# Shaping a nanobody against a HigA antitoxin

The target is a bacterial HigA-family protein, the antidote half of a toxin–antitoxin module. The site combines hydrophobic and acidic side chains on helices with exposed backbone in neighbouring loops.

Target sequence: MIHEPLHPGEIIKELCINATGLTVTQVAKKLGVDRTTFSRLINGHAGISPEMAVRLSIALETPAAMWMNLQRDFDLYKAEKRRKKLRVEKITQAAA

Starting nanobody: QVQLVESGGGLVQAGGSLRLSCAASGFISSLGSIRWYRQAPGKEREWVAAILTSSGSTYYADSVKGRFTISRDNAKNTVYLQMNSLKPEDTAVYYCNVVELTESRRLDHYWGQGTQVTVSA

All structures and outcomes here come from computation, not experiment. Numbering runs sequentially along each chain, without an antibody scheme.

At the start, the binder's CDR3 lays Leu101 and Leu107 against target Ile11. In CDR1, Arg35 forms a salt bridge with target Glu14, while CDR2 and framework Trp47 meet the target's Thr20 and Glu61 loops.

Every mutation is in the binder. Each mutant is compared with the reference, the best design so far, and its mutations carry forward only if it takes that place.

## CDR3 and its neighbours

What happens with S55T and L107Q? Predicted affinity falls sharply, and no reliable binding pose emerges. In the reference, Ser55 touches target Glu61, and Leu107 rests on target Leu6, Ile11 and Glu14. Polar glutamine may suit that greasy patch poorly, though neither mutation is tested alone.

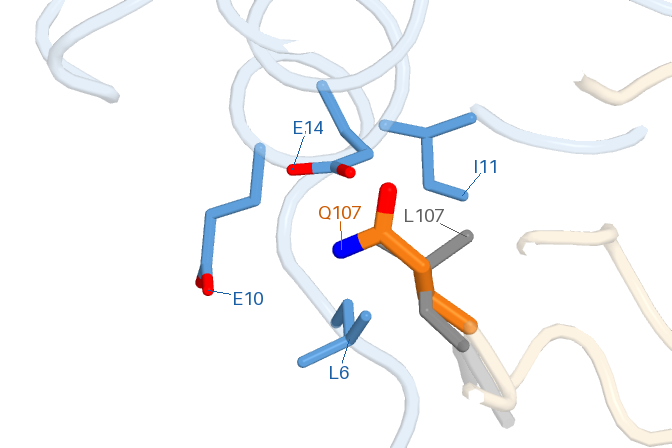
L107Q near target Leu6, Glu10, Ile11 and Glu14, with the old side chain gray, the new one orange and the target blue. Each close-up shows one of several predicted models, with close polar atoms joined by dashes; a bond that most other predictions lack is treated as absent in the text.

How do L52H, S104R, R105N and L107I fare? They bring a predicted loss. Ile107 keeps leucine's partners, Arg104 stays peripheral, and His52 and Asn105 add hydrogen bonds to target backbone. Those may not repay losing Arg105's salt bridge to target Asp73 and Arg106's bond to the backbone of target Glu4.

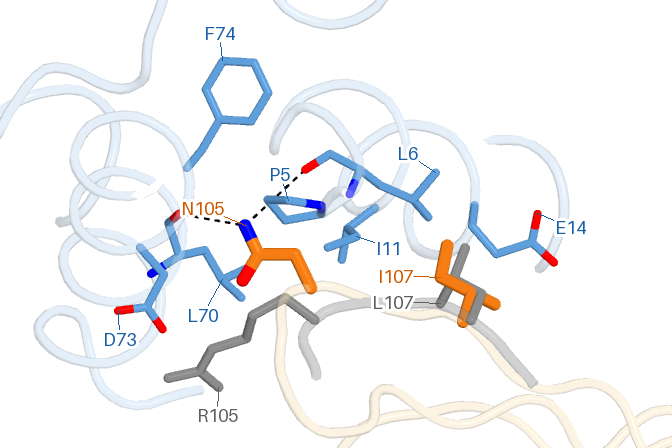
R105N and L107I near target Leu6, Ile11, Leu70 and Asp73.

What about S54N, S104Y, R105G and H109Y? Predicted affinity rises, making this the reference. Tyr109 packs against and hydrogen-bonds to target Glu14, which histidine only grazed, and Arg35 gains a bond to that residue's backbone. Asn54 bonds to the target backbone at Glu61 as well as Leu60, while Tyr104 just brushes target Pro5.

Gly105 gives up the Asp73 salt bridge but keeps the backbone pairing with target Leu6 and removes a positive charge near target Arg72. The credit cannot be divided among the four.

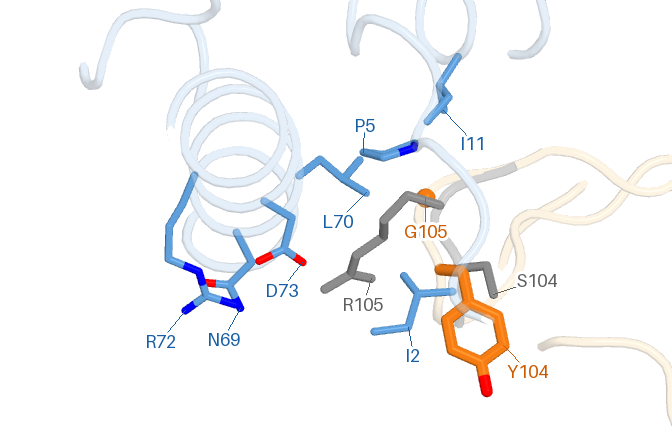
R105G and S104Y near target Pro5, Leu70, Arg72 and Asp73.

Where do Y59H and R106F lead? To a large predicted loss. His59 still meets target Thr20, but Phe106 trades arginine's backbone bond for packing on target His3, Glu4 and Pro5. Gly105 loses its pairing with target Leu6 and Leu101 leaves target Leu70, suggesting that CDR3 has shifted.

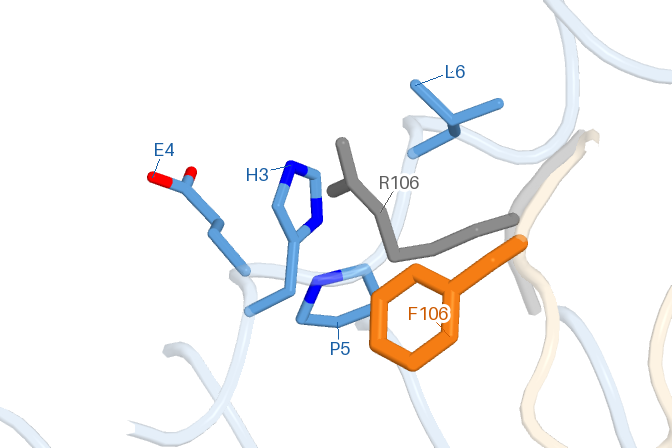
R106F beside target His3, Glu4, Pro5 and Leu6.

Do S33A and Y104S make a difference? Predicted affinity falls. Before and after, these positions only skim target Ala19 and Pro5, respectively. Arg35 loses its bond to the target's Glu14 backbone, so the effect may be indirect.

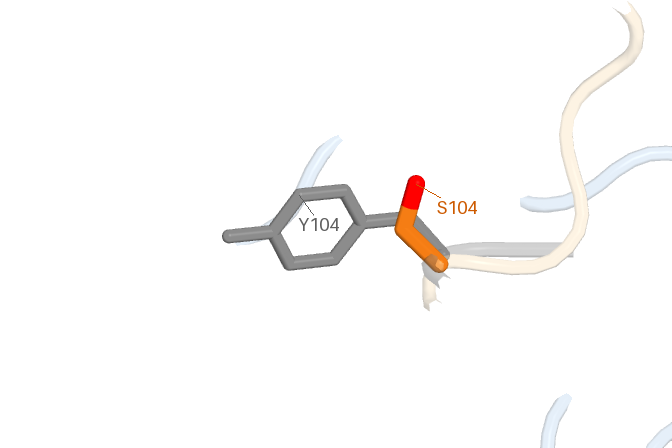
Y104S, with no target residue close enough to draw.

What follows from E100K and G105R? The pair gives a predicted loss. Position 100 has no lasting target contact either way. Arg105 regains its packing and its salt bridge to target Asp73, but also sits near target Arg72, where repulsion may offset the attraction.

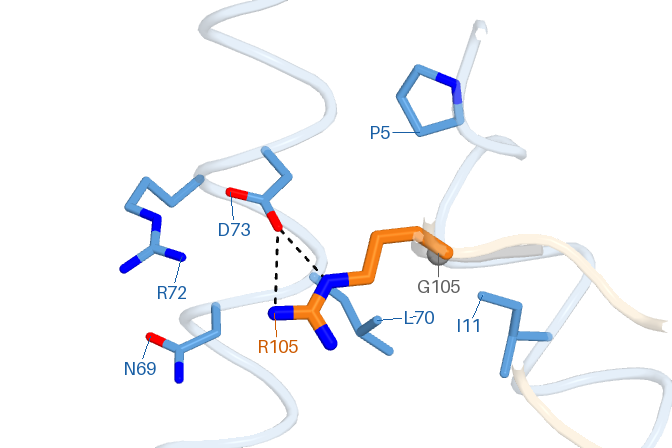
G105R near target Pro5, Leu70, Arg72 and Asp73.

## Across the three loops

How does the design respond to L31I, Y59N, L101V and R106M? Its predicted affinity drops. Ile31 exchanges target Leu15 for Thr62, and the shorter Val101 no longer reaches target Leu70. Asn59 stays on target Thr20, while Met106 touches target Pro5 but cannot reproduce arginine's hydrogen bond. Thinner coverage of the hydrophobic surface is one plausible cause.

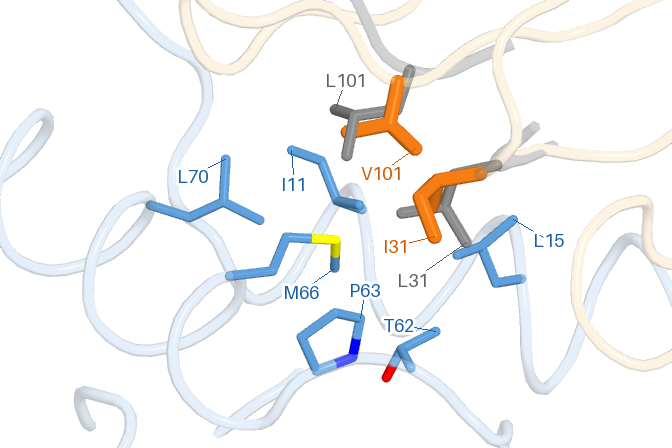
L31I and L101V near target Ile11, Leu15, Met66 and Leu70.

And S33T, Y59P, G105D and L107E? The predicted loss is large, with no dependable pose. Glu107 would put a negative charge where leucine packed, beside target Glu14. Proline could also distort the strand facing target Thr20, so several explanations remain open.

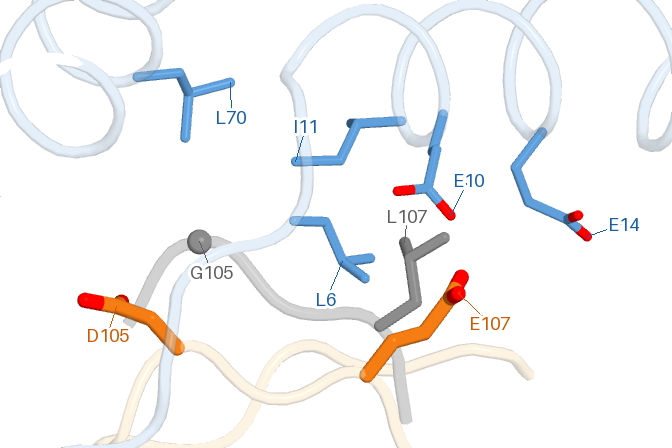
L107E and G105D laid onto the earlier pose, near target Leu6, Glu10, Ile11, Glu14 and Leu70.

What do S55G and Y104S do together? Predicted affinity falls steeply. Both positions had only glancing contacts, with target Glu61 and Pro5. Yet Arg35 and Gly105 lose their bonds to target backbone, and Leu101 leaves target Leu70. Altered loop shape or flexibility may be responsible.

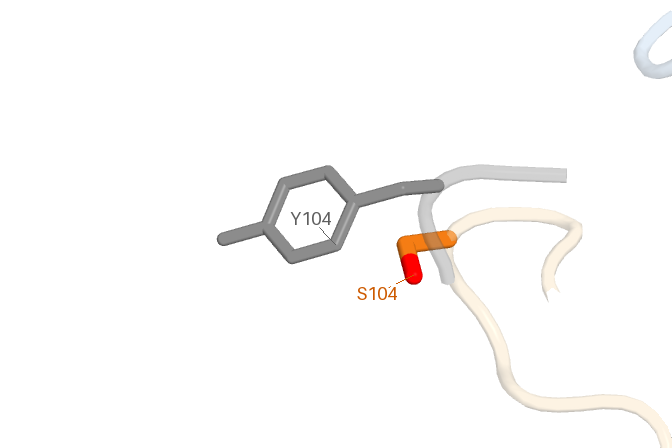
Y104S, shown with no target residue in drawing range.

How does G105R fare alongside D108E? The result is a predicted loss. Position 108 stays clear of the target. Arg105 again lies by target Asp73 and Arg72, but now without glycine's backbone pairing to target Leu6. Arg35 and Arg106 also lose bonds to target backbone.

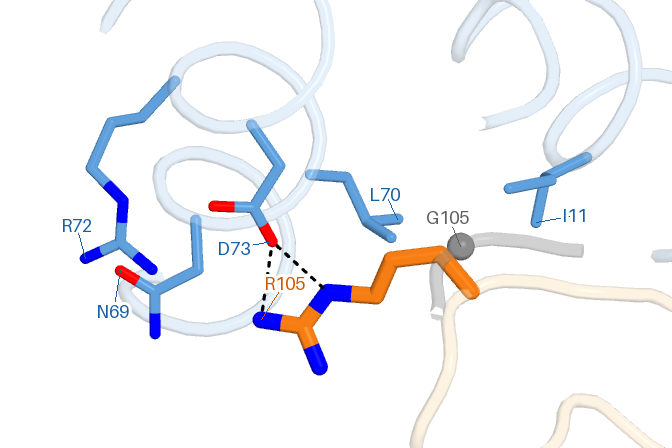
G105R beside target Leu70, Arg72 and Asp73.

What comes of S33D, R35K, A50K and N54L? A large predicted loss, and a different pose. Lys35 lands on target Glu4, abandoning the Glu14 salt bridge. Leu54, whose side chain cannot hydrogen-bond, moves from target Leu60 and Glu61 to Glu14. Asp33 meets target Leu6 and Lys50 pairs with target Glu10, but these new contacts apparently do not compensate.

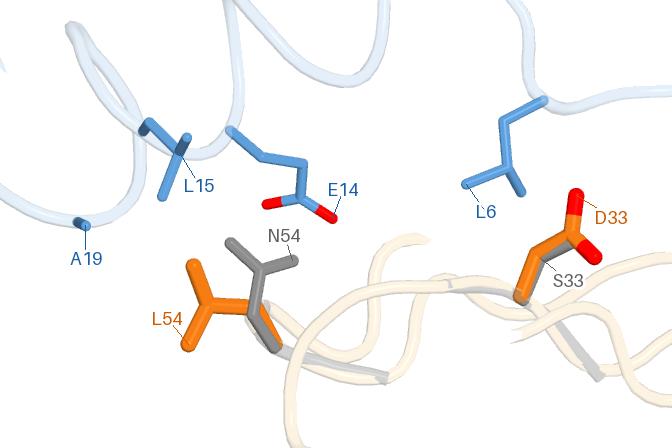
N54L and S33D near target Leu6, Glu14, Leu15 and Ala19, with the old binder laid onto the new pose.

## Around CDR2 and the target's Thr20 loop

What is the effect of N54A and Y59R? Predicted affinity drops sharply, and the model settles on no convincing pose. Alanine cannot make asparagine's bonds to the target's Leu60 and Glu61 backbone, and arginine replaces the ring on target Thr20 with a flexible, charged chain. Either could matter.

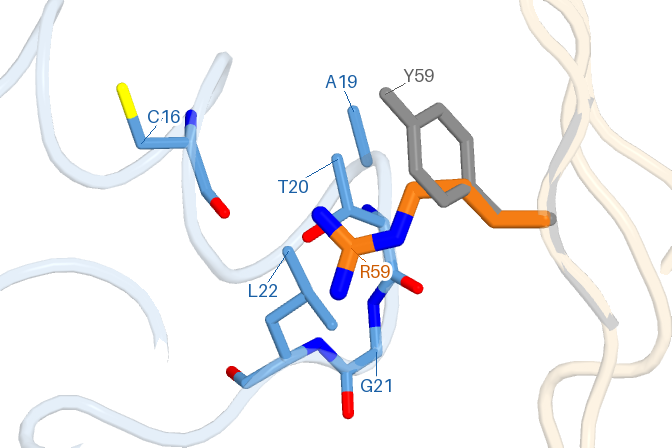
Y59R laid onto the earlier pose, near target Ala19, Thr20, Gly21 and Leu22.

How about S55T with Y59F? This is a predicted gain, and the mutant becomes the reference. Thr55 packs on target Leu60 and Glu61, where serine only grazed Glu61. Phe59 keeps target Thr20 and adds Leu22. Both changes make the surface less polar, which plausibly suits these leucines. The gain also suggests that glutamine was the trouble when S55T accompanied L107Q.

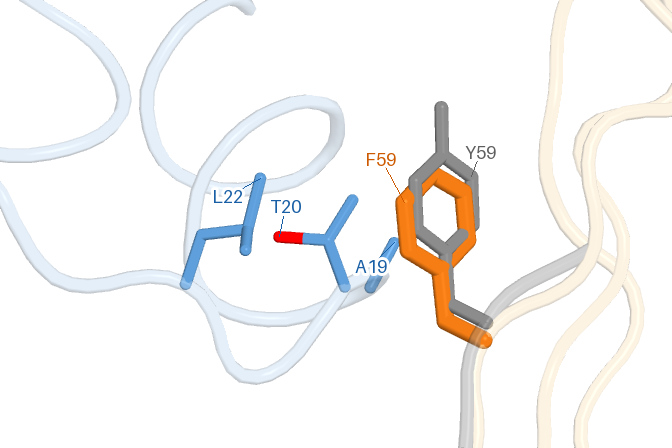
Y59F beside target Ala19, Thr20 and Leu22.

What if F59Y is paired with E100K? Predicted affinity declines. Tyr59 holds target Thr20 but loses Leu22, and position 100 remains out of contact. The restored hydroxyl is the likelier cause, though it is not isolated.

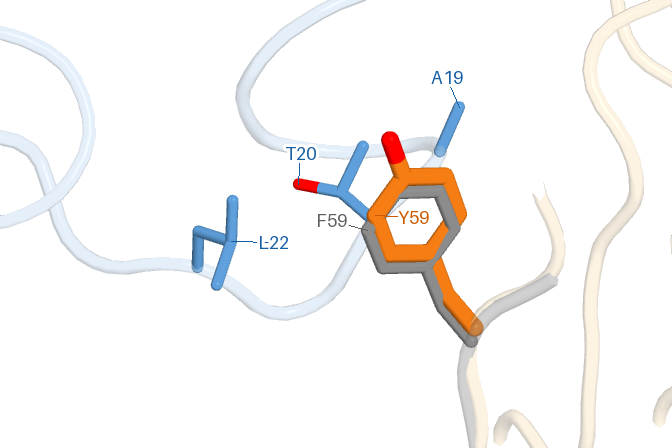
F59Y near target Ala19, Thr20 and Leu22.

And F59Y with G105R? Here the predicted loss is large. Tyr59 again loses target Leu22, and Arg105 swaps the backbone pairing with target Leu6 for the Asp73 salt bridge, close to Arg72. Thr55 also slips off target Leu60, and Arg106 loses its bond to target Glu4.

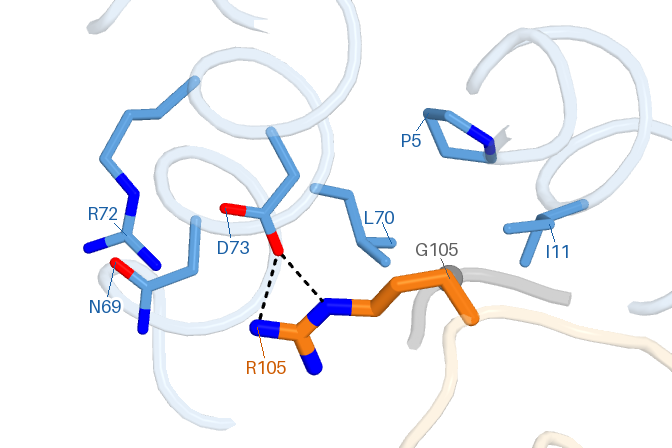
G105R among target Pro5, Leu70, Arg72 and Asp73.

How do R35N and L52K turn out? Predicted affinity goes down. Lys52 gains a bond to the backbone of target Leu15, but short, neutral Asn35 loses both the salt bridge and the backbone bond to target Glu14. That lost anchor probably outweighs the addition.

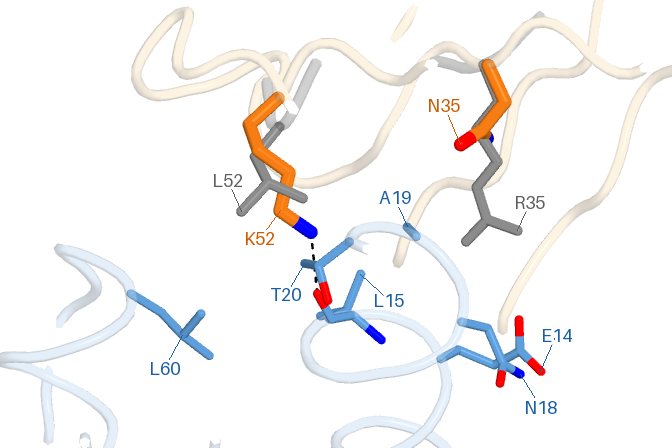
L52K and R35N near target Glu14, Leu15, Ala19 and Leu60.

What happens under L31G, S33W, F59L and R106Y? Predicted affinity plunges, leaving no trustworthy pose. Glycine removes the side chain that covered target Leu15, Thr62 and Met66, and tryptophan may crowd target Ala19. The ring on target Thr20 and the arginine bonded to target Glu4 go too, so no single cause stands out.

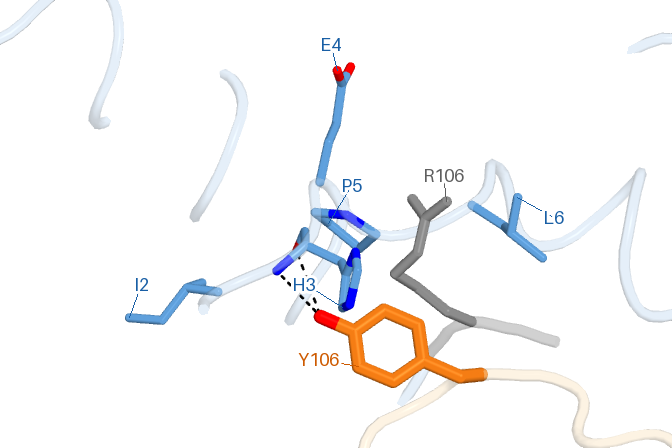
R106Y near target Ile2, His3, Glu4, Pro5 and Leu6.

What do L52I and E100K bring? A predicted gain, so both carry forward. Ile52 only skims target Leu15, and Lys100 has no steady partner. Trp47 picks up target Ala19, while Leu31 loses target Met66 and Asn54 its bond to target Leu60. These contacts do not explain the improvement.

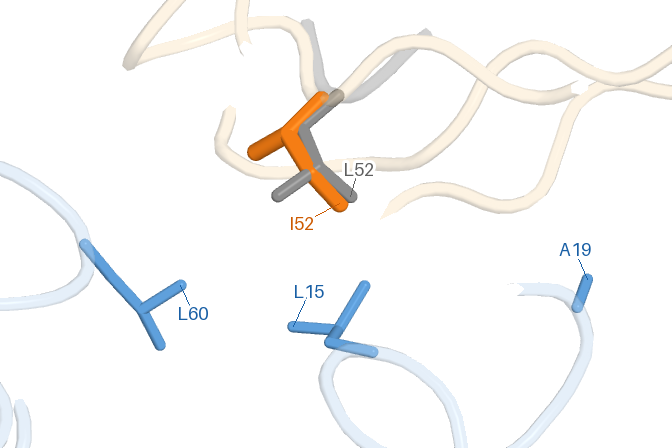
L52I near target Leu15, Ala19 and Leu60.

## What this target wants

That last mutant is the best overall, with a confidently modelled interface and a large predicted gain over the start. It carries L52I, S54N, S55T, Y59F, E100K, S104Y, R105G and H109Y.

Final nanobody: QVQLVESGGGLVQAGGSLRLSCAASGFISSLGSIRWYRQAPGKEREWVAAIITNTGSTFYADSVKGRFTISRDNAKNTVYLQMNSLKPEDTAVYYCNVVKLTEYGRLDYYWGQGTQVTVSA

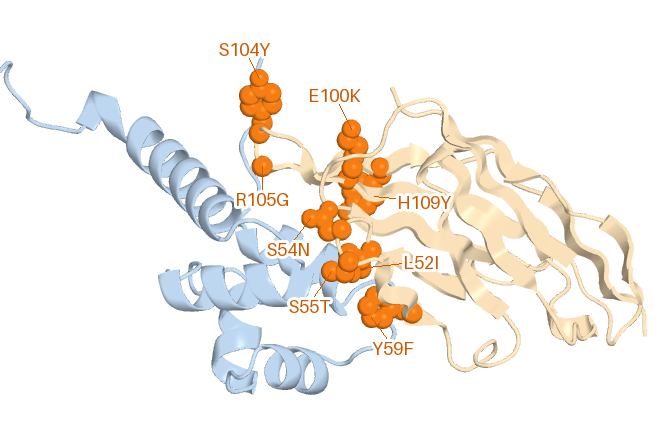
The final complex, with the target pale blue, the binder pale orange and side chains that differ from the start as orange spheres.

The predictions favor leucines at binder positions 31, 101 and 107, covering a hydrophobic surface that includes target Leu6, Ile11, Leu15 and Leu70. Target Glu14 is well served by binder Arg35 and Tyr109. Exposed target backbone suits hydrogen bonds from binder Asn54, Arg106 and the main chain of Gly105. Around CDR2, the preference is for Thr55 against target Leu60 and Glu61, and Phe59 with framework Trp47 on the target's Thr20 loop.

They argue against polar or charged side chains at binder position 107, shrinking the leucines, and replacing Arg35, Asn54 or Arg106. Arginine at 105 is also disfavored despite its salt bridge, and Tyr104 seems worth keeping despite its light contact. Because the mutations always come in groups, each preference remains an inference.